# Side-chain swaps in a minibinder against FliW

The starting design was a 94-residue minibinder modelled against the flagellar assembly factor FliW from an unclassified Paenibacillus.

Target: MLIETTRFGQLEFRDHEVYTFPHGIPGFENYKSYTLIDVEDSPFYYLQSIEEGSLAFVAVDPFSFYPDYEFNLPEQTEQELAISVIEDVRVLNIVSIQGSLEKATINLVAPVILNAAARKGVQIILEGTGYTTRHGLQAPVTTAGTEGEA

Starting binder: RRRRFRFYSFINDRGRQLRISRPFTYADWRRLLARAYRFLLRREEEGGVDEDEEELLRALRRILRSPSENTAEFRELYQQFAFAFLRRLLDRRQ

A model of the two together, with the target as the first chain:
């Protein structure tokens, strides 16, 4: 399958590489089909709309930047994504850049949850966690770096 | 691919809970750093690296050849790599 994209020009991908977002992504509810682009060896993914070539989200594996990141997965999300084997679950968090690189942020309160087997996805909003939409991309590694340990 | 997530469930006074976390091992961090190293080597071959990336290459070489288990340093280097990658992505004079 071939589409035209702003970032990649002509993008070729296989049908089984498409994720369906039954509700779209907040703010982009009318776009429900995305392919996940893994830029080889880079820290980032692109969640690229196949319906709108100019629409893509930059995303990361949040655990590489915030190793203490954790949350309860709502049962409704498990059911909606048809999750039956936990090993099929993937977690990605959208990166936003607002002016300068020092202000690049990871949206930890709203992870994107994927089922790689069912090819479904959803962006959820976590409750009761204290996470926000703007956590720095360069998280503080340590607050008491006496021997370089946290 | 990226299937190193840990998920566990437990039962408490509110019923079944499914908690998602991903504790990174020493080996996990070394794999991420090896990927960053390969990326920067390719960039060096294709068009060169800037001063920050060159320093990062030197740090990655040193740490990947060493038996170090300082995961805080691994995380910091990976974050520096991610930041350098984003800088290039956004600095588009194309």
């Amino acid at each position: 399958m071939l589409i035209e994209t702003t970032r990649f020009g002509q993008l070729e991908f296989r049908d089984h590489e498409v994720y369906t977002f039954p509700h779209g992504i907040p703010g982009f509810e009318n776009y429900k089909s995305y392919t996940l682009i893994d830029v080889e060896d880079s820290p980032f993914y692109y969640l690229q709309s196949i319906e709108e070539g100019s629409l893509a989200f930059v995303a990361v594996d949040p655990f590489s930047f915030y190793p203490d990141y954790e949350f309860n997965l709502p049962e409704q999300t498990e059911q909606e994504l048809a999750i039956s084997v936990i090993e099929d679950v993937r977690v990605l968090n959208i990166v936003s850049i607002q002016g300068s690189l020092e202000k690049a942020t990871i949206n930890l309160v709203a992870p994107v949850i994927l089922n790689a087997a069912a090819r479904k996805g959803v962006q959820i909003i976590l409750e009761g966690t204290g996470y926000t939409t703007r956590h720095g991309l360069q998280a503080p590694v340590t607050t008491a770096g006496t021997e370089g340990e946290a | 691919r990226r299937r190193r997530f840990r998920f566990y469930s437990f039962i408490n006074d509110r019923g079944r809970q499914l908690r998602i976390s991903r504790p990174f091992t020493y080996a996990d961090w070394r794999r991420l750093l090896a990927r960053a190293y390969r990326f920067l080597l390719r960039r060096e071959e294709e068009g060169g690296v800037d001063e920050d990336e060159e320093e990062l290459l030197r740090a990655l070489r040193r740490i990947l050849r060493s038996p170090s288990e300082n995961t805080a340093e691994f995380r910091e280097l990976y974050q520096q790599f991610a930041f350098a990658f984003l800088r290039r992505l956004l600095d588009r004079r194309q």

The binder's L18 and I20 made backbone hydrogen bonds with target L73 and F71. Its helix 1 set arginines against target D41, and helix 3 covered a largely hydrophobic surface around target P43, F44, F65 and L101.

All structures and binding changes here were computed, and none was confirmed by measurement. Each design was compared with its parent, the best design up to that point.

## R1F, L18F, R35E, F85Y

Together, R1F, L18F, R35E and F85Y were predicted to be very detrimental, leaving no reliable pose. Binder R35 had paired with target D38 and D41, so glutamate there plausibly brought repulsion, though it was not tested alone.

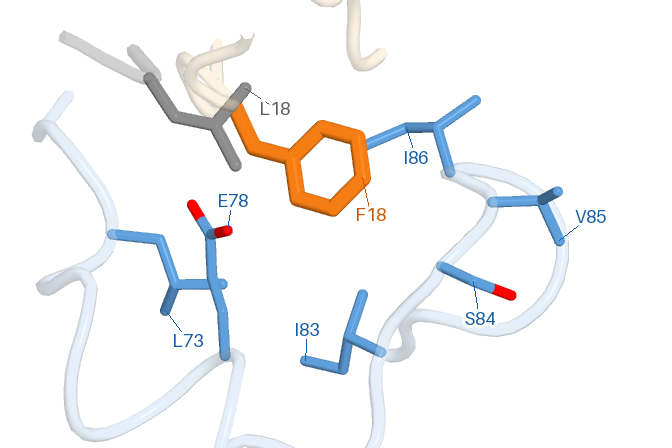
L18F near target L73, E78 and I86, with the old side chain gray, the new one orange and target residues blue. In every panel, a dashed line is a polar contact in that particular model; the discussion ignores those that don't recur across predictions.

## Y78Q, Q79V, A82V, L89Y

The Y78Q/Q79V/A82V/L89Y variant was expected to bind far less tightly than the parent, and could not be placed with confidence. Binder A82 had nestled among target P43, F44 and F65, where valine may not fit. Y78Q also removed a ring from beside target P43.

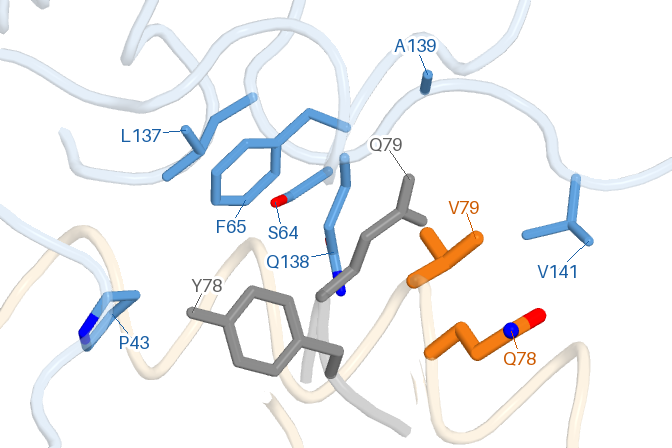
Q79V and Y78Q laid onto the parent's pose, near target P43, S64 and F65.

## W29Q, R75L, F81Y, R87I

With W29Q, R75L, F81Y and R87I on the binder, predicted binding fell sharply. W29 had rested against target S64, and R75 had hydrogen-bonded to the backbone of target F65, which a leucine side chain cannot do. Without a dependable pose, the cause stayed open.

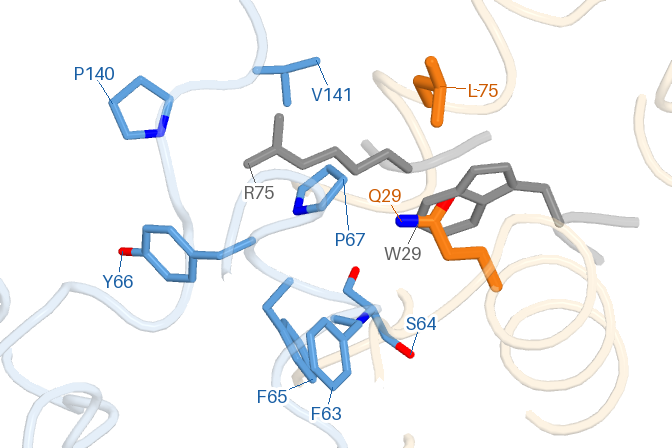
R75L and W29Q laid onto the parent's pose, near target S64, F65 and P67.

## I20M, F39H, Y78F, L89W

Honestly, the I20M/F39H/Y78F/L89W mutant looked like a big step backward in the prediction, with no convincing pose. The binder's I20 had lain against target F71 and L73, F39 against target D41, and Y78 against target P43. Even these fairly conservative swaps were not tolerated as a set.

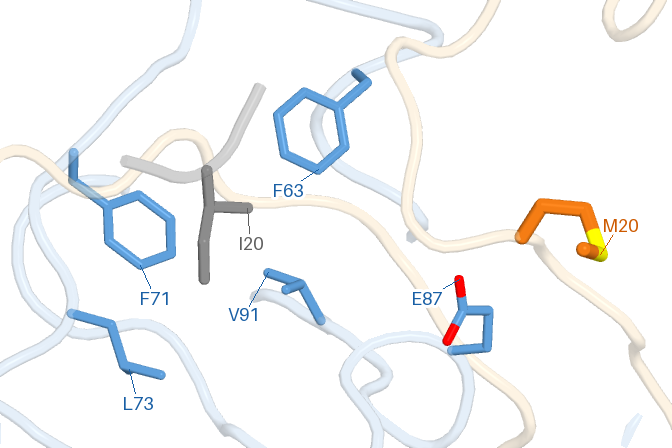
I20M laid onto the parent's pose, near target F63, F71 and L73.

## I20F, F83M

Applied to this binder, I20F and F83M were predicted to be detrimental. F20 kept its backbone bond and additionally reached target I86, V89 and V91, while M83 kept the old partners. However, binder R19 lost touch with target F71, and binder W29 with target S64. The larger ring may have nudged the binder out of place.

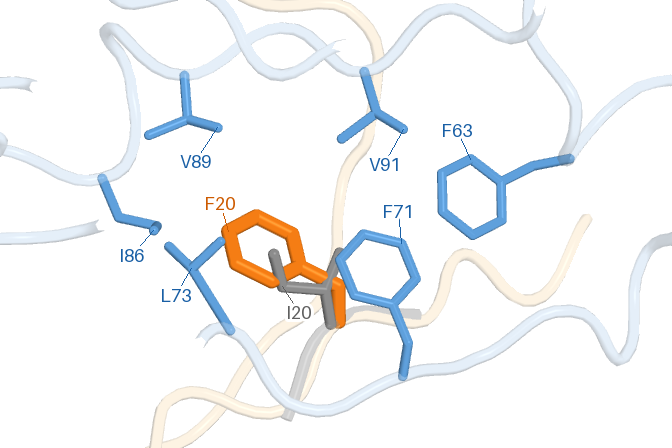
I20F among target F71, L73, I86, V89 and V91.

## R42Q, R87N

The R42Q/R87N variant was expected to bind much more weakly than the parent, and its pose was uncertain. Binder R42 had formed a salt bridge with target D41 and a hydrogen bond to the E40 backbone, while binder R87 only grazed target L101. Losing positive charge against an acidic target may have mattered.

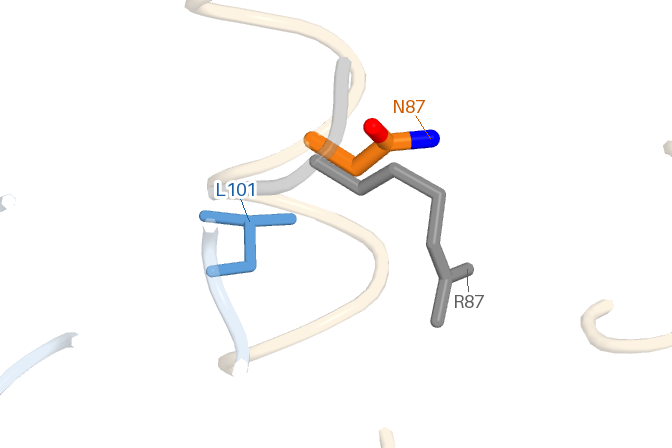
R87N beside target L101.

## R2I, S21E, L32D, L86I

R2I, S21E, L32D and L86I sent predicted binding far down, with no trustworthy pose. S21E put an acid beside target E70, L32D charged a hydrophobic helix position, and L86I reshaped a contact with target F44 and L101. Any could have contributed.

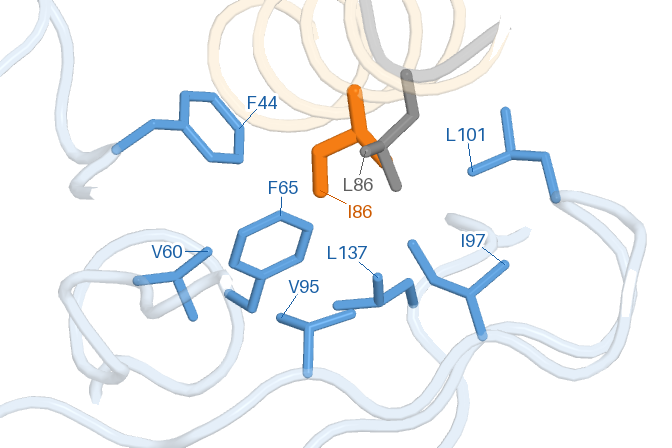
L86I near target F44, I97 and L101.

## R1N, F5E, R22F, Y78S

The R1N/F5E/R22F/Y78S mutant looked like a major setback in the model, which found no clear placement. F5E put a charge against hydrophobic target F63 and V91, R22F removed the salt bridge partner of target D61, and Y78S took the ring off target P43.

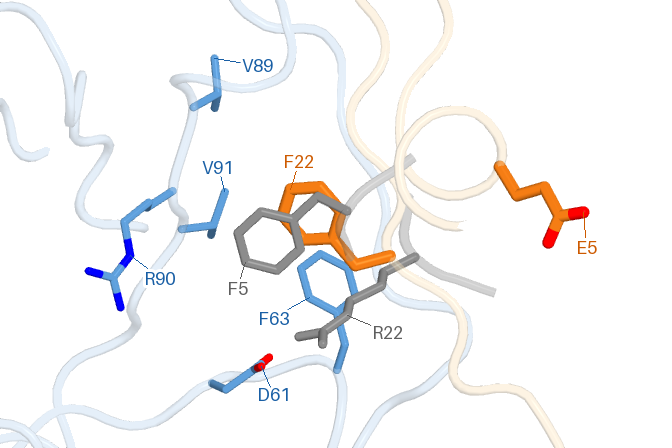
R22F and F5E near target D61, F63 and V91.

## F7L, I20E, W29Q, R75L

Combined, F7L, I20E, W29Q and R75L were predicted to be very damaging, again without a reliable pose. Glutamate at binder position 20 would face target F71 and L73, poor company for a charge. W29Q and R75L had also shared an earlier large drop, so they remained suspects.

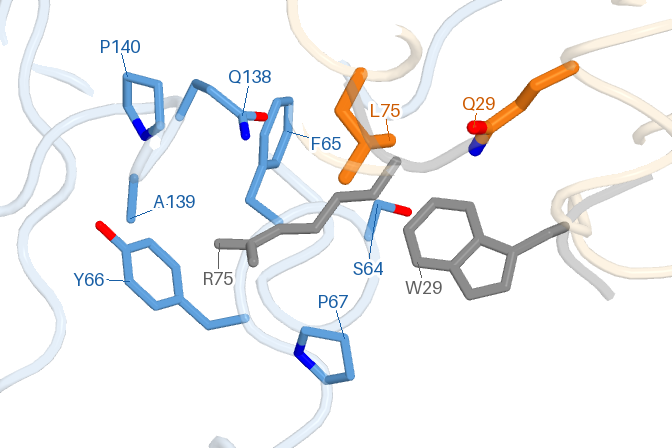
R75L and W29Q near target S64, F65 and P67.

## R16S, I20V, F83L, F85R

The R16S/I20V/F83L/F85R variant was expected to bind more tightly than the parent, and it became the new parent. Binder R85 gave up the old ring's contacts with target P43 and F44 but hydrogen-bonded to the E40 backbone, bringing positive charge to an acidic loop. L83 reached target F65, and V20 kept its backbone bond to target F71. S16 lost the salt bridge to target E78, which was apparently dispensable here. No single swap could be credited.

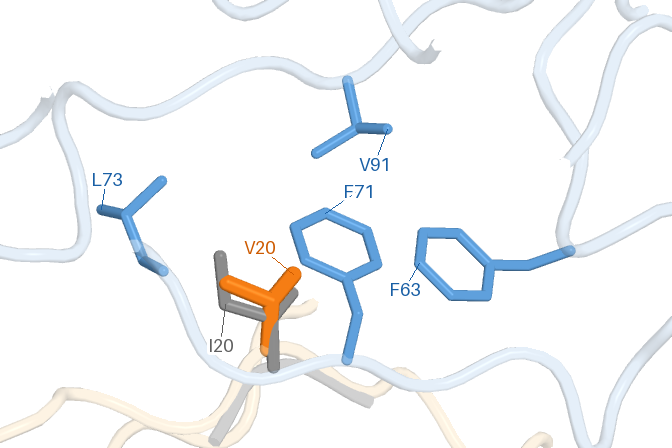
I20V near target F63, F71, L73 and V91.

## R4G, S21R

With R4G and S21R, predicted binding went up, and both were carried forward. Binder S21 had only brushed target E70, whereas R21 lay against it, a sensible charge match. G4 sat at the fringe near target R90, so removing a positive charge there may also have helped.

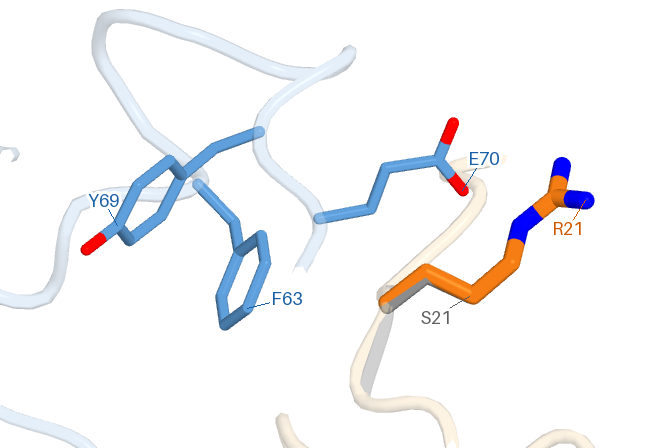
S21R beside target F63, Y69 and E70.

## F81Y

F81Y looked like an improvement in the prediction and was kept. Binder F81 had scarcely reached target D41, but tyrosine hydrogen-bonded to its backbone, presumably through the added hydroxyl. Binder R85 gained a bond to that backbone too, although L83 slipped off target L101. This swap had earlier been part of a much weaker-looking set on a different parent, so a group's result can hide a useful member.

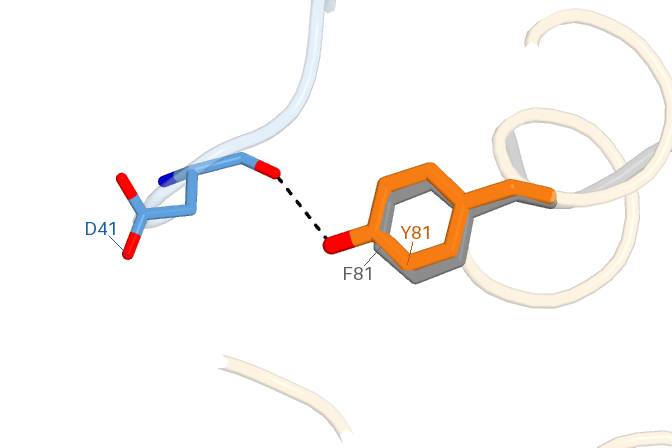
F81Y beside target D41.

## R22I, Y78L, L90E, R93M

Applied together, R22I, Y78L, L90E and R93M were predicted to be highly detrimental, and the pose became unreliable. R93M removed a charge near target R7, but L90E put one against hydrophobic target I97 and L101. The binder also gave up its salt bridge partner for target D61 and its ring on target P43.

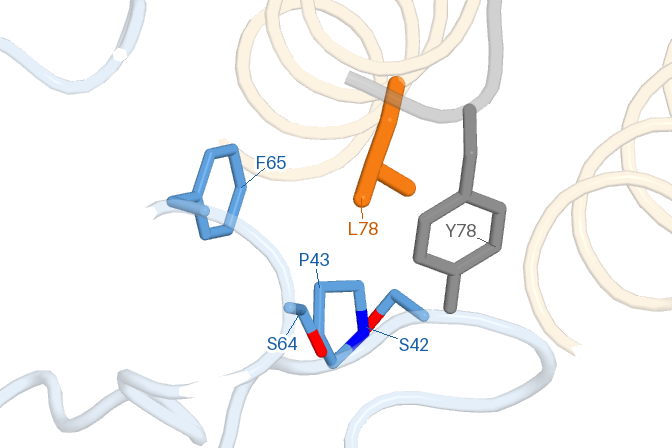
Y78L near target P43, S64 and F65.

## D52S

The D52S variant was expected to bind about as well as the parent and was not kept. Neither side chain at this helix 2 position made lasting contact with the target.

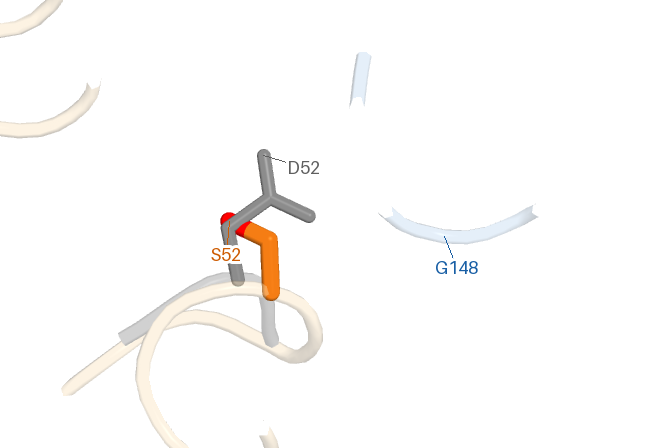
D52S with target G148.

## W29K, R75Q

W29K with R75Q took predicted binding far below the parent's. Binder W29 had leaned on target S64, while K29 only skimmed target P67. Q75 stayed on P67 and bonded to the S64 backbone. Farther away, binder R42 lost its salt bridge to target E40, and binder R85 its bond to target D41, suggesting a wider shift.

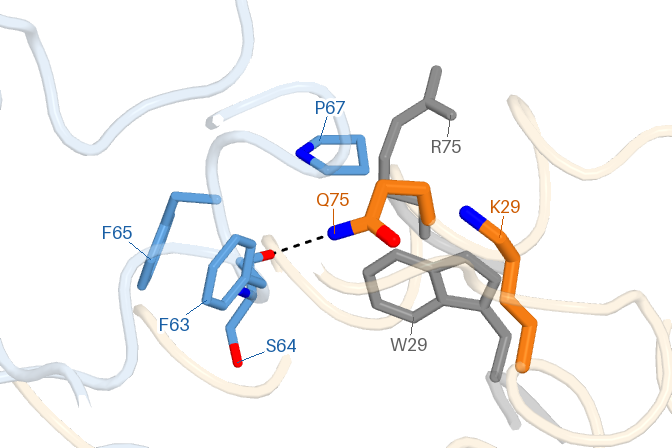
R75Q and W29K near target F63, S64, F65 and P67.

## R1M, F7M, R19K, R42K

Honestly, the R1M/F7M/R19K/R42K mutant looked like a wash in the model, so the parent stayed. Binder K19 kept the salt bridge to target E70 but lost the hydrogen bond to N72. M7 left target I86 and V89, though binder Y8 picked up V89, and K42 let go of target E40 and D41. The contacts did not explain why this cost so little.

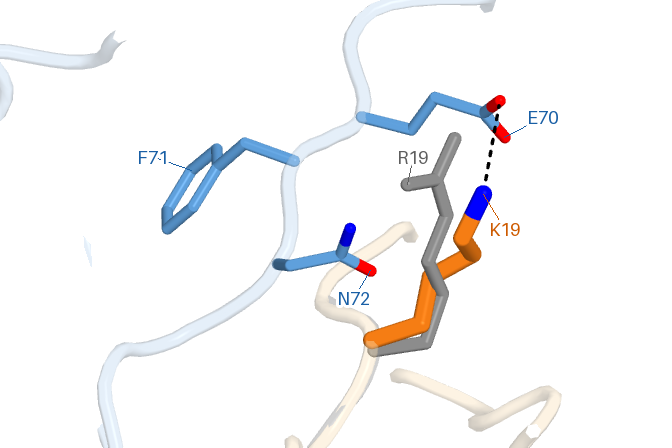
R19K beside target E70, F71 and N72.

## Q17S, R85I

On this binder, Q17S and R85I were predicted to be strongly detrimental. S17 lost the hydrogen bond to target N72. I85 still touched target S42, but its side chain could not bond to the E40 and D41 backbone. Both swaps removed polar links, so their shares were unclear.

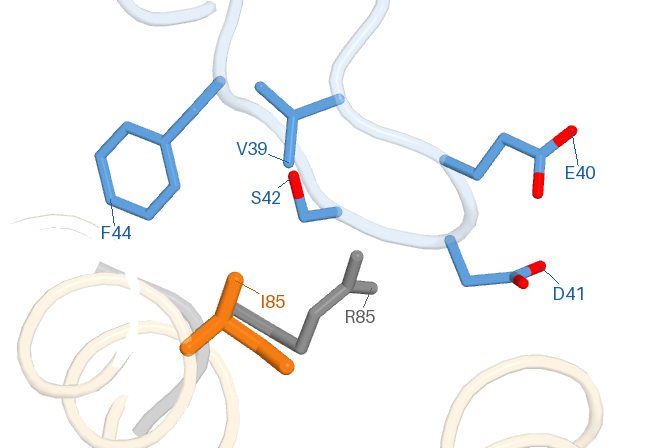
R85I near target E40, D41 and S42.

## R75Q

R75Q alone was expected to bind about as well as the parent and was not kept. Glutamine lay against target P67 just as arginine had. That pointed to W29K, alone or in combination, as the source of the pair's large drop.

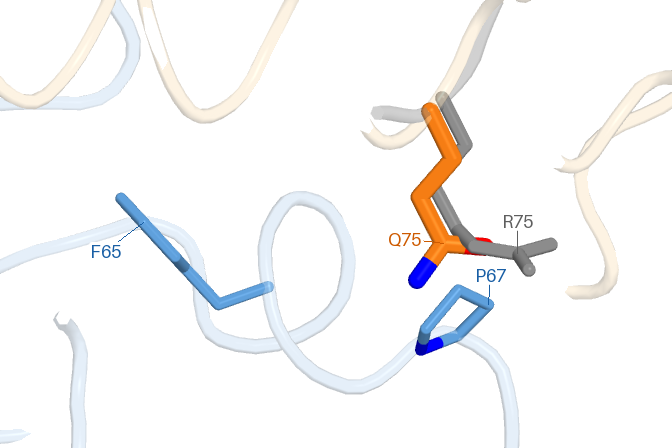
R75Q beside target F65 and P67.

## The resulting design

The best design carried R4G, R16S, I20V, S21R, F81Y, F83L and F85R. It was predicted to bind far better than the start, with a confidently modelled interface.

Final binder: RRRGFRFYSFINDRGSQLRVRRPFTYADWRRLLARAYRFLLRREEEGGVDEDEEELLRALRRILRSPSENTAEFRELYQQYALARLRRLLDRRQ

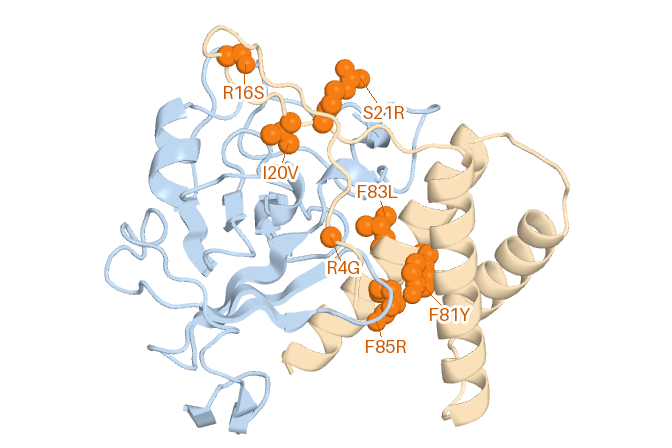
The final complex, with the target pale blue, the binder pale orange and side chains that differ from the start as orange spheres.

## What FliW wants from a binder

The predictions favored hydrogen-bond donors and positive charge facing the target's E40–D41 loop. Binder Y81 was the only gain isolated to one swap, and R85 and R35 worked the same loop. Along target E70–L73, the favored design had backbone pairing from binder L18 and V20, R19 and R21 on target E70, and Q17 on target N72. Binder R22 paired with target D61.

On the hydrophobic surface, the models favored small A82 with L83, L86, L89 and L90, plus W29 and Y78 around target S64. Every design that changed either of those rings fell sharply, though always alongside other swaps. Binder positions 52 and 75 tolerated the single swaps tried.

The predictions argued against acids facing target D41 or E70, charges against its hydrophobic patches, and extra bulk at binder position 20. Those warnings came from combined swaps, so they remain inferences.